The target was a serine-protein kinase from Roseivivax marinus, possibly a single domain of it.

Target sequence: MPPLDPNAAAPPEKRRTPLKLALEVAPDLTAIRDSVIELEDRLVAYGVATEAAGMSALTVAEALNNIVEHALRRHPAQGPIRVEALVRKARMRVVILDHGAPMPGLLPPAGRPLDLRVPHADLPEGGFGWFLIRALTSRLDYRRRGTENRLRFEIDLDAAAHAAPVA

Starting minibinder sequence: NKPSKIKKIYKFLYDGKKSELFEFLREVFGGSPEYELLLRNDDDEDLDEEEKEIKEEAKKEVRKAVAKMARSTRKELKEELEELEKE

Here is the predicted structure of the unmutated complex.
Amino acid sequence: MPPLDPNAAAPPEKRRTPLKLALEVAPDLTAIRDSVIELEDRLVAYGVATEAAGMSALTVAEALNNIVEHALRRHPAQGPIRVEALVRKARMRVVILDHGAPMPGLLPPAGRPLDLRVPHADLPEGGFGWFLIRALTSRLDYRRRGTENRLRFEIDLDAAAHAAPVA
Amino acid sequence: NKPSKIKKIYKFLYDGKKSELFEFLREVFGGSPEYELLLRNDDDEDLDEEEKEIKEEAKKEVRKAVAKMARSTRKELKEELEELEKE
Repeated sequence: MPPLDPNAAAPPEKRRTPLKLALEVAPDLTAIRDSVIELEDRLVAYGVATEAAGMSALTVAEALNNIVEHALRRHPAQGPIRVEALVRKARMRVVILDHGAPMPGLLPPAGRPLDLRVPHADLPEGGFGWFLIRALTSRLDYRRRGTENRLRFEIDLDAAAHAAPVA
Repeated sequence: NKPSKIKKIYKFLYDGKKSELFEFLREVFGGSPEYELLLRNDDDEDLDEEEKEIKEEAKKEVRKAVAKMARSTRKELKEELEELEKE
């Protein structure tokens, strides 16, 4: 029997219950880090490859950091940020809810190119995070209804990391 | 206090890996039209089918790089936590 390899071809879609989770995240950096570590661990325990789980945690962390920086910086928190995730097959849908200020133009802040030819230290602070979110996700959507901001996106958990020769 | 040290180590490794990822992206995509397509919304109706394909291929390359760096970050974090437990 070959040894177990967490990146080996796992059985195709188990007939197991989809993973559904919800996290309440206080709007501070420590709570964000704790919450995305928990998300990553839950994904790994569910059977998501460690690389995809780490990518997912980074994506959600960047989204939460941007929400704290933009939506909640000057608005007293009226409760935690709520993160809902549903893993079905090889895809995770994420919905993040907050009651901070709306995004300008009701769109995610990045909508123009960043000049990657400048050194990292010279980039504007918010731009790299939204670049990452746009590059790592699909179906990115933002809506404001009443006092609630809703950010939604999907992450493809089927990382194209098989056949990495350096395994 | 172990929990506080753990959180500090995680932040340091995470921020360092983000910088490495940025330098990788700059080396691969700097000045290329694929980078501009990465910034467009997925539902942008002005994208034609060729542009959508280029965008999706570029996204695959970014996902590969991020996934690889996330694995190494978690491995390094585990090693640092084991070092702390010896103290």

All structures and binding effects described here were predicted by computation, and none were measured.

The first candidate, S19→N/R26→F, was predicted to bind about as strongly as the starting design. The start had no reliable placement on the target, whereas here N19 lay against target H120 and F26 against target L116 and R117. These contacts brought no clear advantage, so the start remained the incumbent, the best design so far.

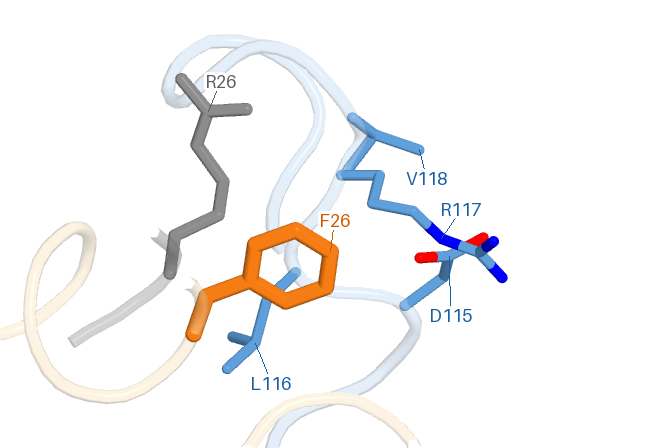
R26→F near target L116 and R117, with the old side chain gray, the new one orange and target residues blue. Throughout, dashed lines are the polar contacts of just the one model drawn; the discussion ignores those that don't recur across predictions.

With N41→H/K59→Y/R71→K in the sequence, predicted affinity was essentially unchanged. The changes fell in two binder loops and helix 3. Neither design docked convincingly, so there were no contacts to interpret, and the incumbent stayed.

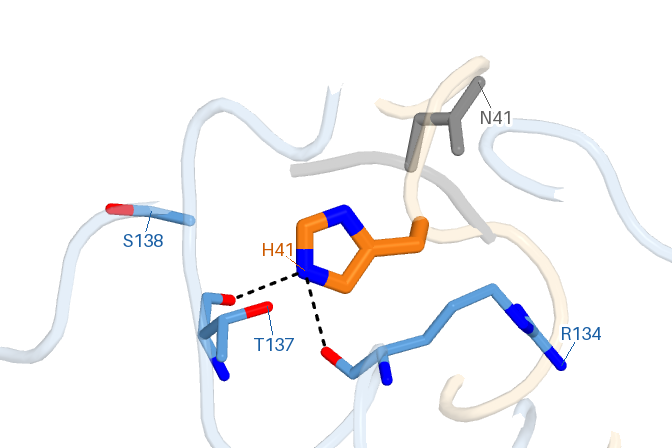
N41→H near target R134, T137 and S138, with the old binder overlaid on the new pose.

The Y14→I/F22→M variant was expected to bind about as tightly as the incumbent. Two aromatic rings on binder helix 1 became nonaromatic hydrophobic side chains, but the binding mode remained uncertain, and the changes were dropped.

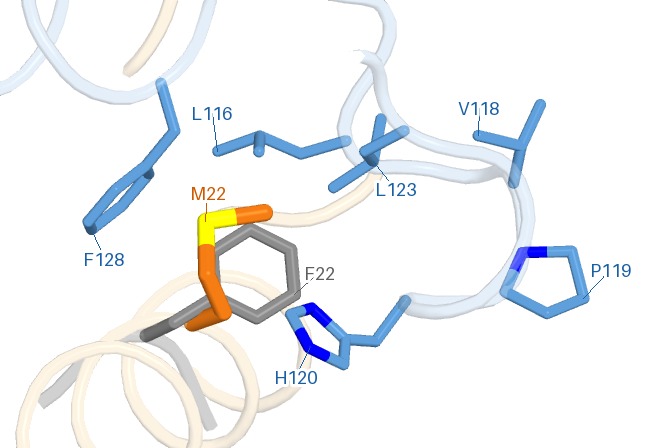
F22→M among target L116, H120, L123 and F128.

With E23→A/V66→G, the modelled hold on the target loosened, and the pair was discarded. No dependable pose was available to explain this. Glycine tends to destabilize helices and may have done so in binder helix 3, although the two changes were not separated.

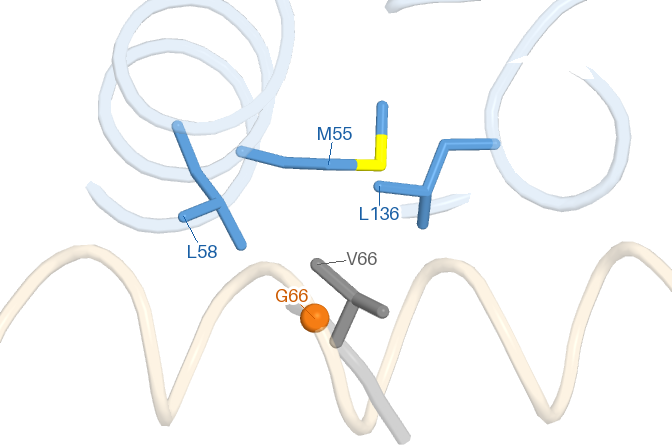
V66→G near target M55, L58 and L136.

Y10→M/G30→E left an equally good predicted binder. M10, on helix 1, rested against target R33, while E30, in a loop, only grazed target L116 and R117. Again a modelled pose came without a clear gain, and the start was retained.

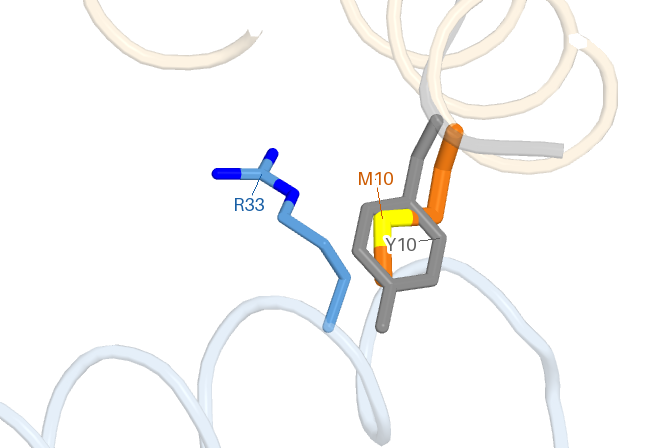
Y10→M beside target R33, with the old binder overlaid on the new pose.

Y35→F/L39→Q yielded a binder predicted to grip more firmly, and it became the incumbent. Both positions lay on binder helix 2, previously without a settled placement. F35 now nestled against target L114, L116 and F131, a nonpolar patch that plausibly suited a ring without a hydroxyl. Q39 contacted target P113, L114 and F131 and hydrogen-bonded to the L114 backbone. Either change, or both, could have supplied the gain.

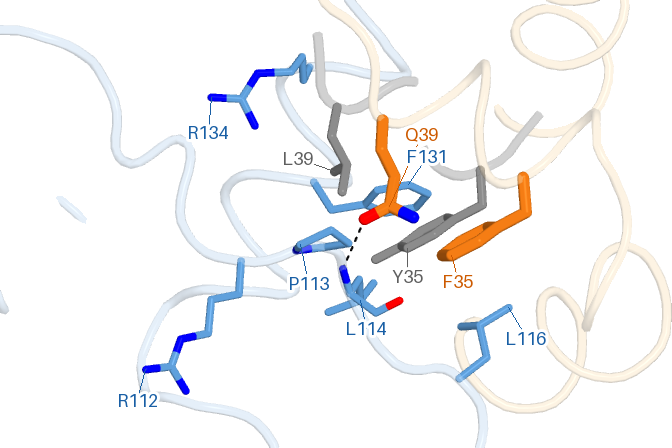
Y35→F/L39→Q beside target P113, L114, L116 and F131.

Edited by K7→D/R71→K, the binder was predicted to bind more strongly, and both changes were carried forward. On helix 1, K7 had simply leaned on target T30. D7 added a hydrogen bond to it and a salt bridge to target R33, so reversing the charge near that arginine probably helped. Binder R26 also gained a hydrogen bond to the backbone of target R117. In exchange, loop position 71 lost its salt bridge to target E51, and binder R74 left target E40.

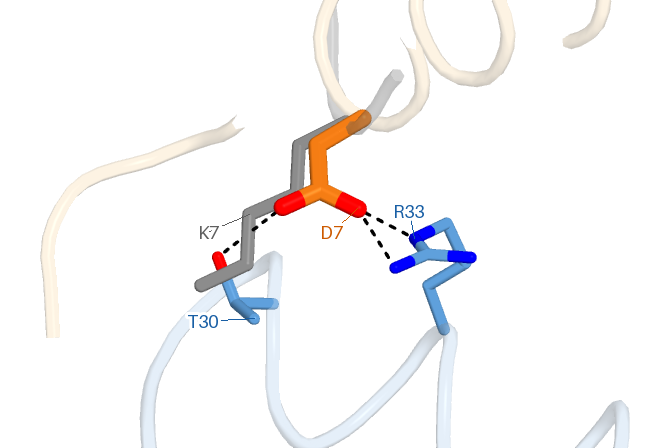
K7→D beside target T30 and R33, with the old binder overlaid on the new pose.

Once R40→L/R63→K/A67→G was introduced, computed affinity rose, giving a new incumbent. On binder helix 3, R63 had touched target M55 and hydrogen-bonded to the backbone of target D156; K63 lay against target L136 instead. A67 had packed against target E51, whereas G67 only brushed E51 and M55. Loop position 40 had no lasting contact before or after. These contacts did not readily explain the improvement.

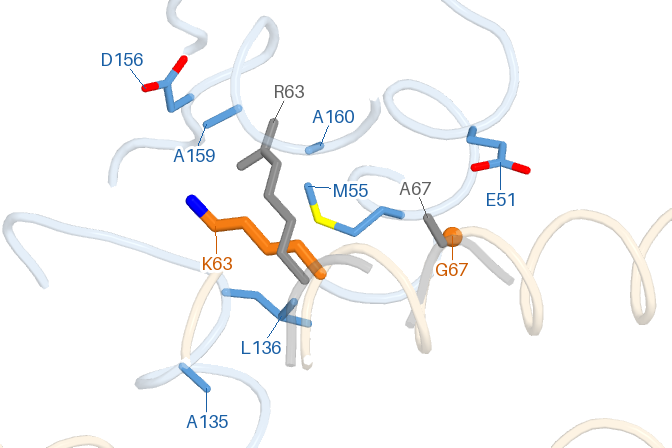
R63→K/A67→G near target E51, M55, L136 and D156.

The L21→I/M69→L/R74→S variant was predicted to bind more tightly and replaced the incumbent. Yet the changed residues gave up contacts. I21, on helix 1, kept target F128 but lost L132, and L69, on helix 3, left target L58. On helix 4, R74 had touched target I37 and formed salt bridges with E40 and D41, while S74 merely sat against E40.

The gains appeared elsewhere. Binder Y14 traded target L58 for A61 and a hydrogen bond to the E62 backbone, and binder L25 reached target L116. Helix 1 may therefore have seated better.

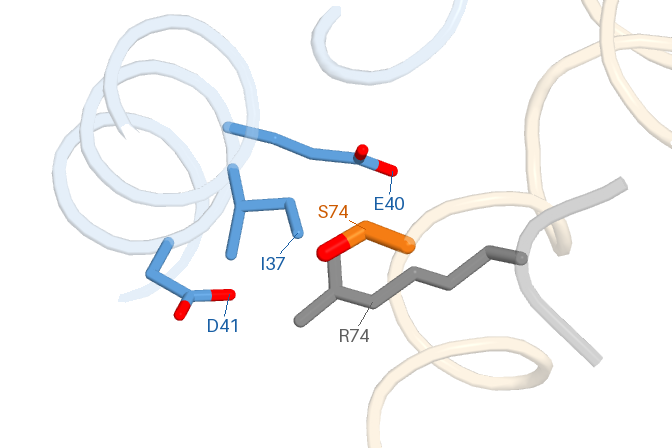
R74→S beside target I37, E40 and D41.

With Y10→Q/V66→L, the predicted hold loosened sharply, and the candidate was rejected. Binder Y10 had covered target L29, R33 and V36, and binder V66 had fitted against target M55 and L136. The variant no longer docked reliably. Loss of the broad ring, crowding by the larger leucine, or both might have been responsible.

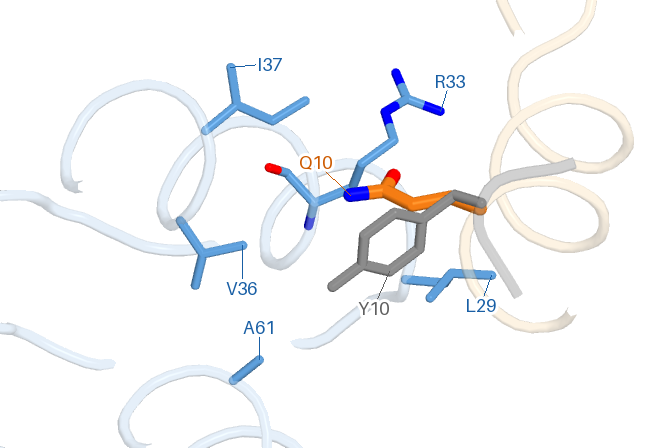
Y10→Q near target L29, R33 and V36, with the variant overlaid on the earlier pose.

P3→E/K78→R made a stronger predicted binder and was kept. P3, at the start of helix 1, had made no persistent contact, but E3 formed a salt bridge with target R33, joining binder D7. On helix 4, R78 preserved the lysine's salt bridge to target D41. Binder Y14 regained target L58, and binder S74 reached target I37. The added charge pair was a plausible contributor, though it was not tested alone.

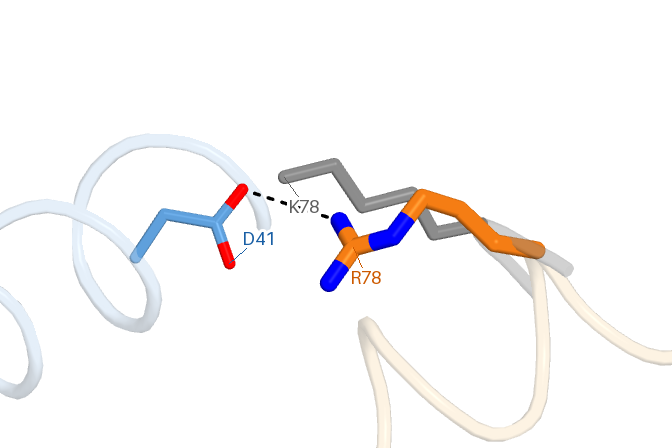
K78→R beside target D41.

D15→E/N41→P yielded a binder expected to grip just as firmly, so the incumbent stood. On helix 1, D15 had lacked a regular partner, and E15 only skimmed target H120. In the loop, P41 packed against target R134, which N41 had scarcely reached. These peripheral contacts apparently mattered little.

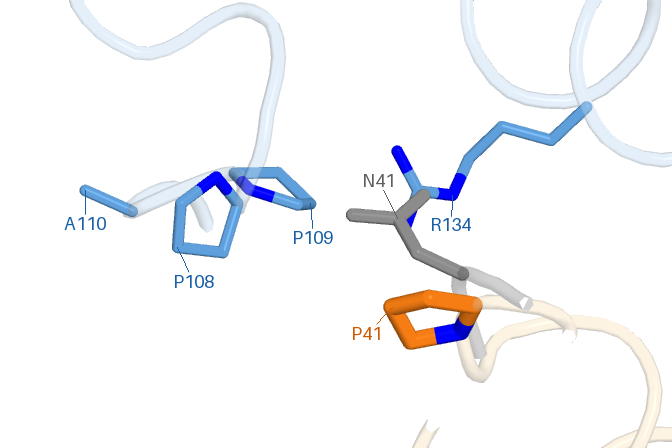
N41→P near target P108, P109 and R134.

Edited by K18→R/K63→Q, the binder was predicted to bind about as strongly, and neither change was adopted. R18 reproduced the lysine's contact with target F128 and salt bridge to target E62. Q63 likewise retained target M55, L136 and A159, adding a hydrogen bond to the A135 backbone, while binder Y14 lost target L58. Both changed positions seemed to tolerate another long polar side chain.

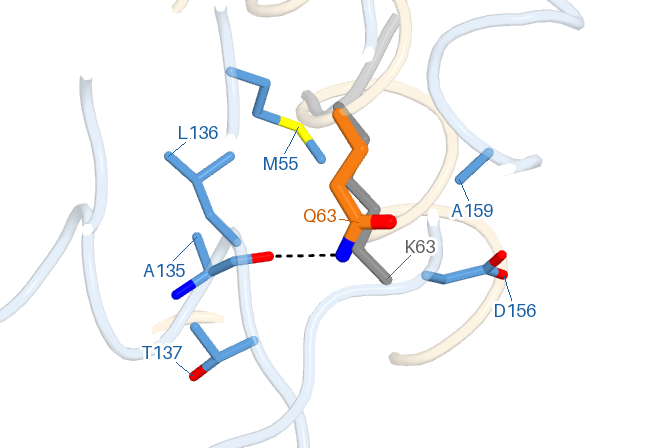
K63→Q among target M55, A135, L136 and A159.

With Q39→D/G67→E/K68→Q in place, predicted affinity was far lower, and the incumbent was retained. D39 kept only target F131, losing the packing on target P113 and L114 and the hydrogen bonds to L114 and R134. Aspartate was probably too short, and its charge poorly suited to this nonpolar patch. E67 pressed against target E51, M55, A159 and A160 and hydrogen-bonded to the A160 backbone, but set an acid beside an acid. Q68 lost a faint contact with target E51.

Elsewhere, binder helix 4 gained polar contacts with target E40, while helix 1 lost contacts with target L29, V36 and H120, suggesting that the binder had shifted.

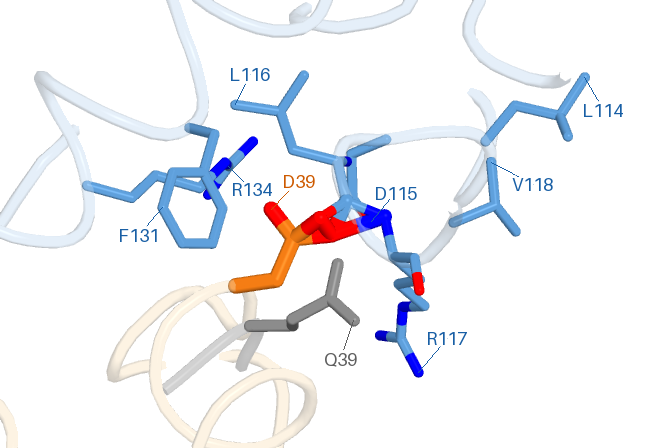
Q39→D near target L114, F131 and R134.

The I21→V/F35→I variant was predicted to bind much less tightly and was set aside. I21 had packed against target F128, but V21 only grazed F128 and L132. I35 kept target L116 and F131 but lost L114, and binder S72 lost its backbone hydrogen bond to target E40. Shrinking two hydrophobic side chains probably left this surface underfilled.

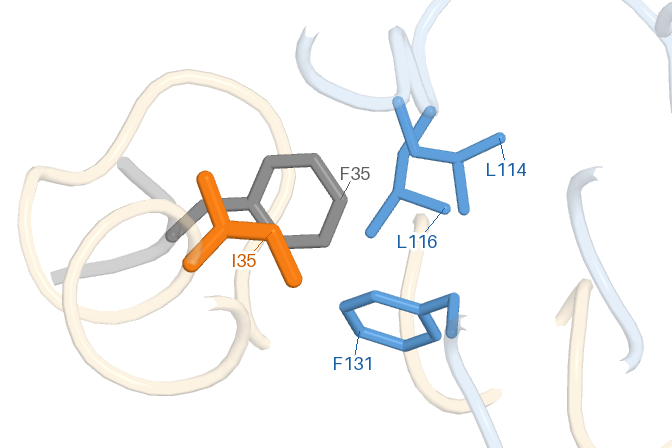
F35→I beside target L114, L116 and F131.

With S19→L/F29→Y/F35→V, the computed hold loosened, and the changes were not kept. L19 replaced a hydrogen bond to target H120 with simple packing, and Y29 lost a marginal contact with target L116. V35 reached only L116 of the phenylalanine's three partners. Binder I21 and L25 lost target F128 and L116 respectively, although binder N41 gained target L140. A smaller residue at 35 again accompanied a decline, again alongside other changes.

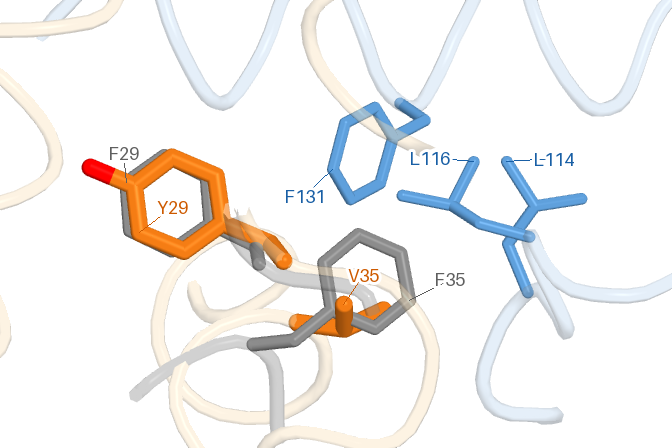
F29→Y/F35→V near target L114, L116 and F131.

S19→N/N41→D left predicted binding about level, and the incumbent stayed. N19 barely reached target H120, to which the serine had hydrogen-bonded, while D41 turned a glancing contact with target R134 into a salt bridge. The effects may have cancelled, or both may have been small.

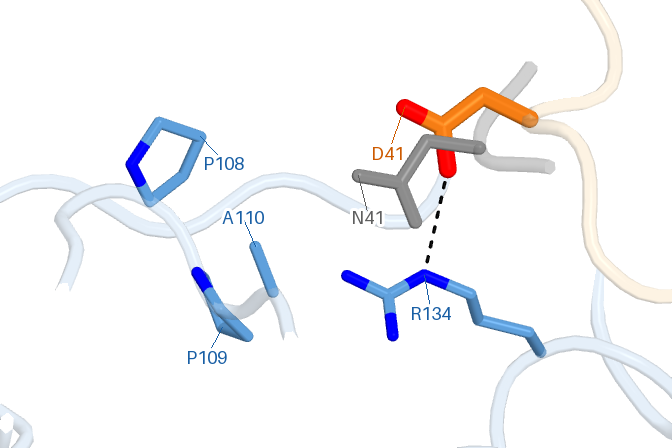
N41→D near target P108, P109 and R134.

The best design overall was the one completed by P3→E/K78→R. It had a confidently modelled interface and was predicted to bind far better than the start.

Final sequence: NKESKIDKIYKFLYDGKKSEIFEFLREVFGGSPEFELLQLNDDDEDLDEEEKEIKEEAKKEVKKAVGKLAKSTSKELREELEELEKE

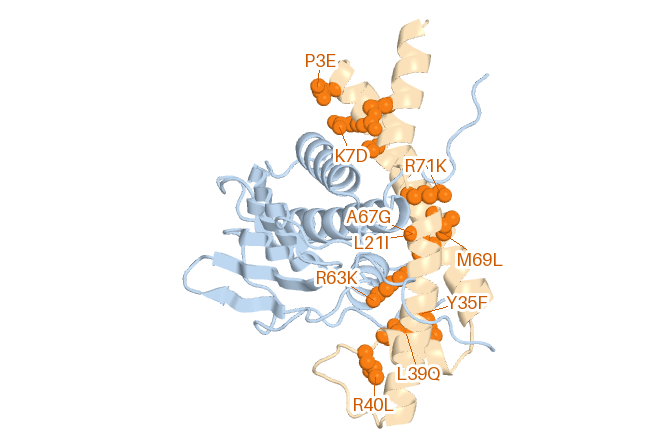
The final complex, with the target pale blue, the binder pale orange and side chains that differ from the start as orange spheres.

Since changes always came in groups, the lessons for single positions remained inferences. The predictions favored hydrophobic coverage of target L114, L116, F128 and F131 by binder I21, F22, L25 and F35, with Q39 providing a neutral side chain long enough to reach the target L114 backbone. They also favored acids at binder positions 3 and 7 facing target R33, an aromatic Y10 over target L29 and V36, and a compact V66 against target M55 and L136.

Binder Y14 and a positive residue at 18 engaged target E62, while binder 72 to 74 met target E40 through backbone hydrogen bonds, and a positive residue at 78 paired with target D41. Binder positions 41 and 63 appeared tolerant. The predictions argued against candidates that shrank the hydrophobic residues at 21 or 35, put glutamine at 10, replaced V66 with glycine or leucine, or placed acids at 39 and 67. Extra salt bridges alone were no guarantee of better predicted binding.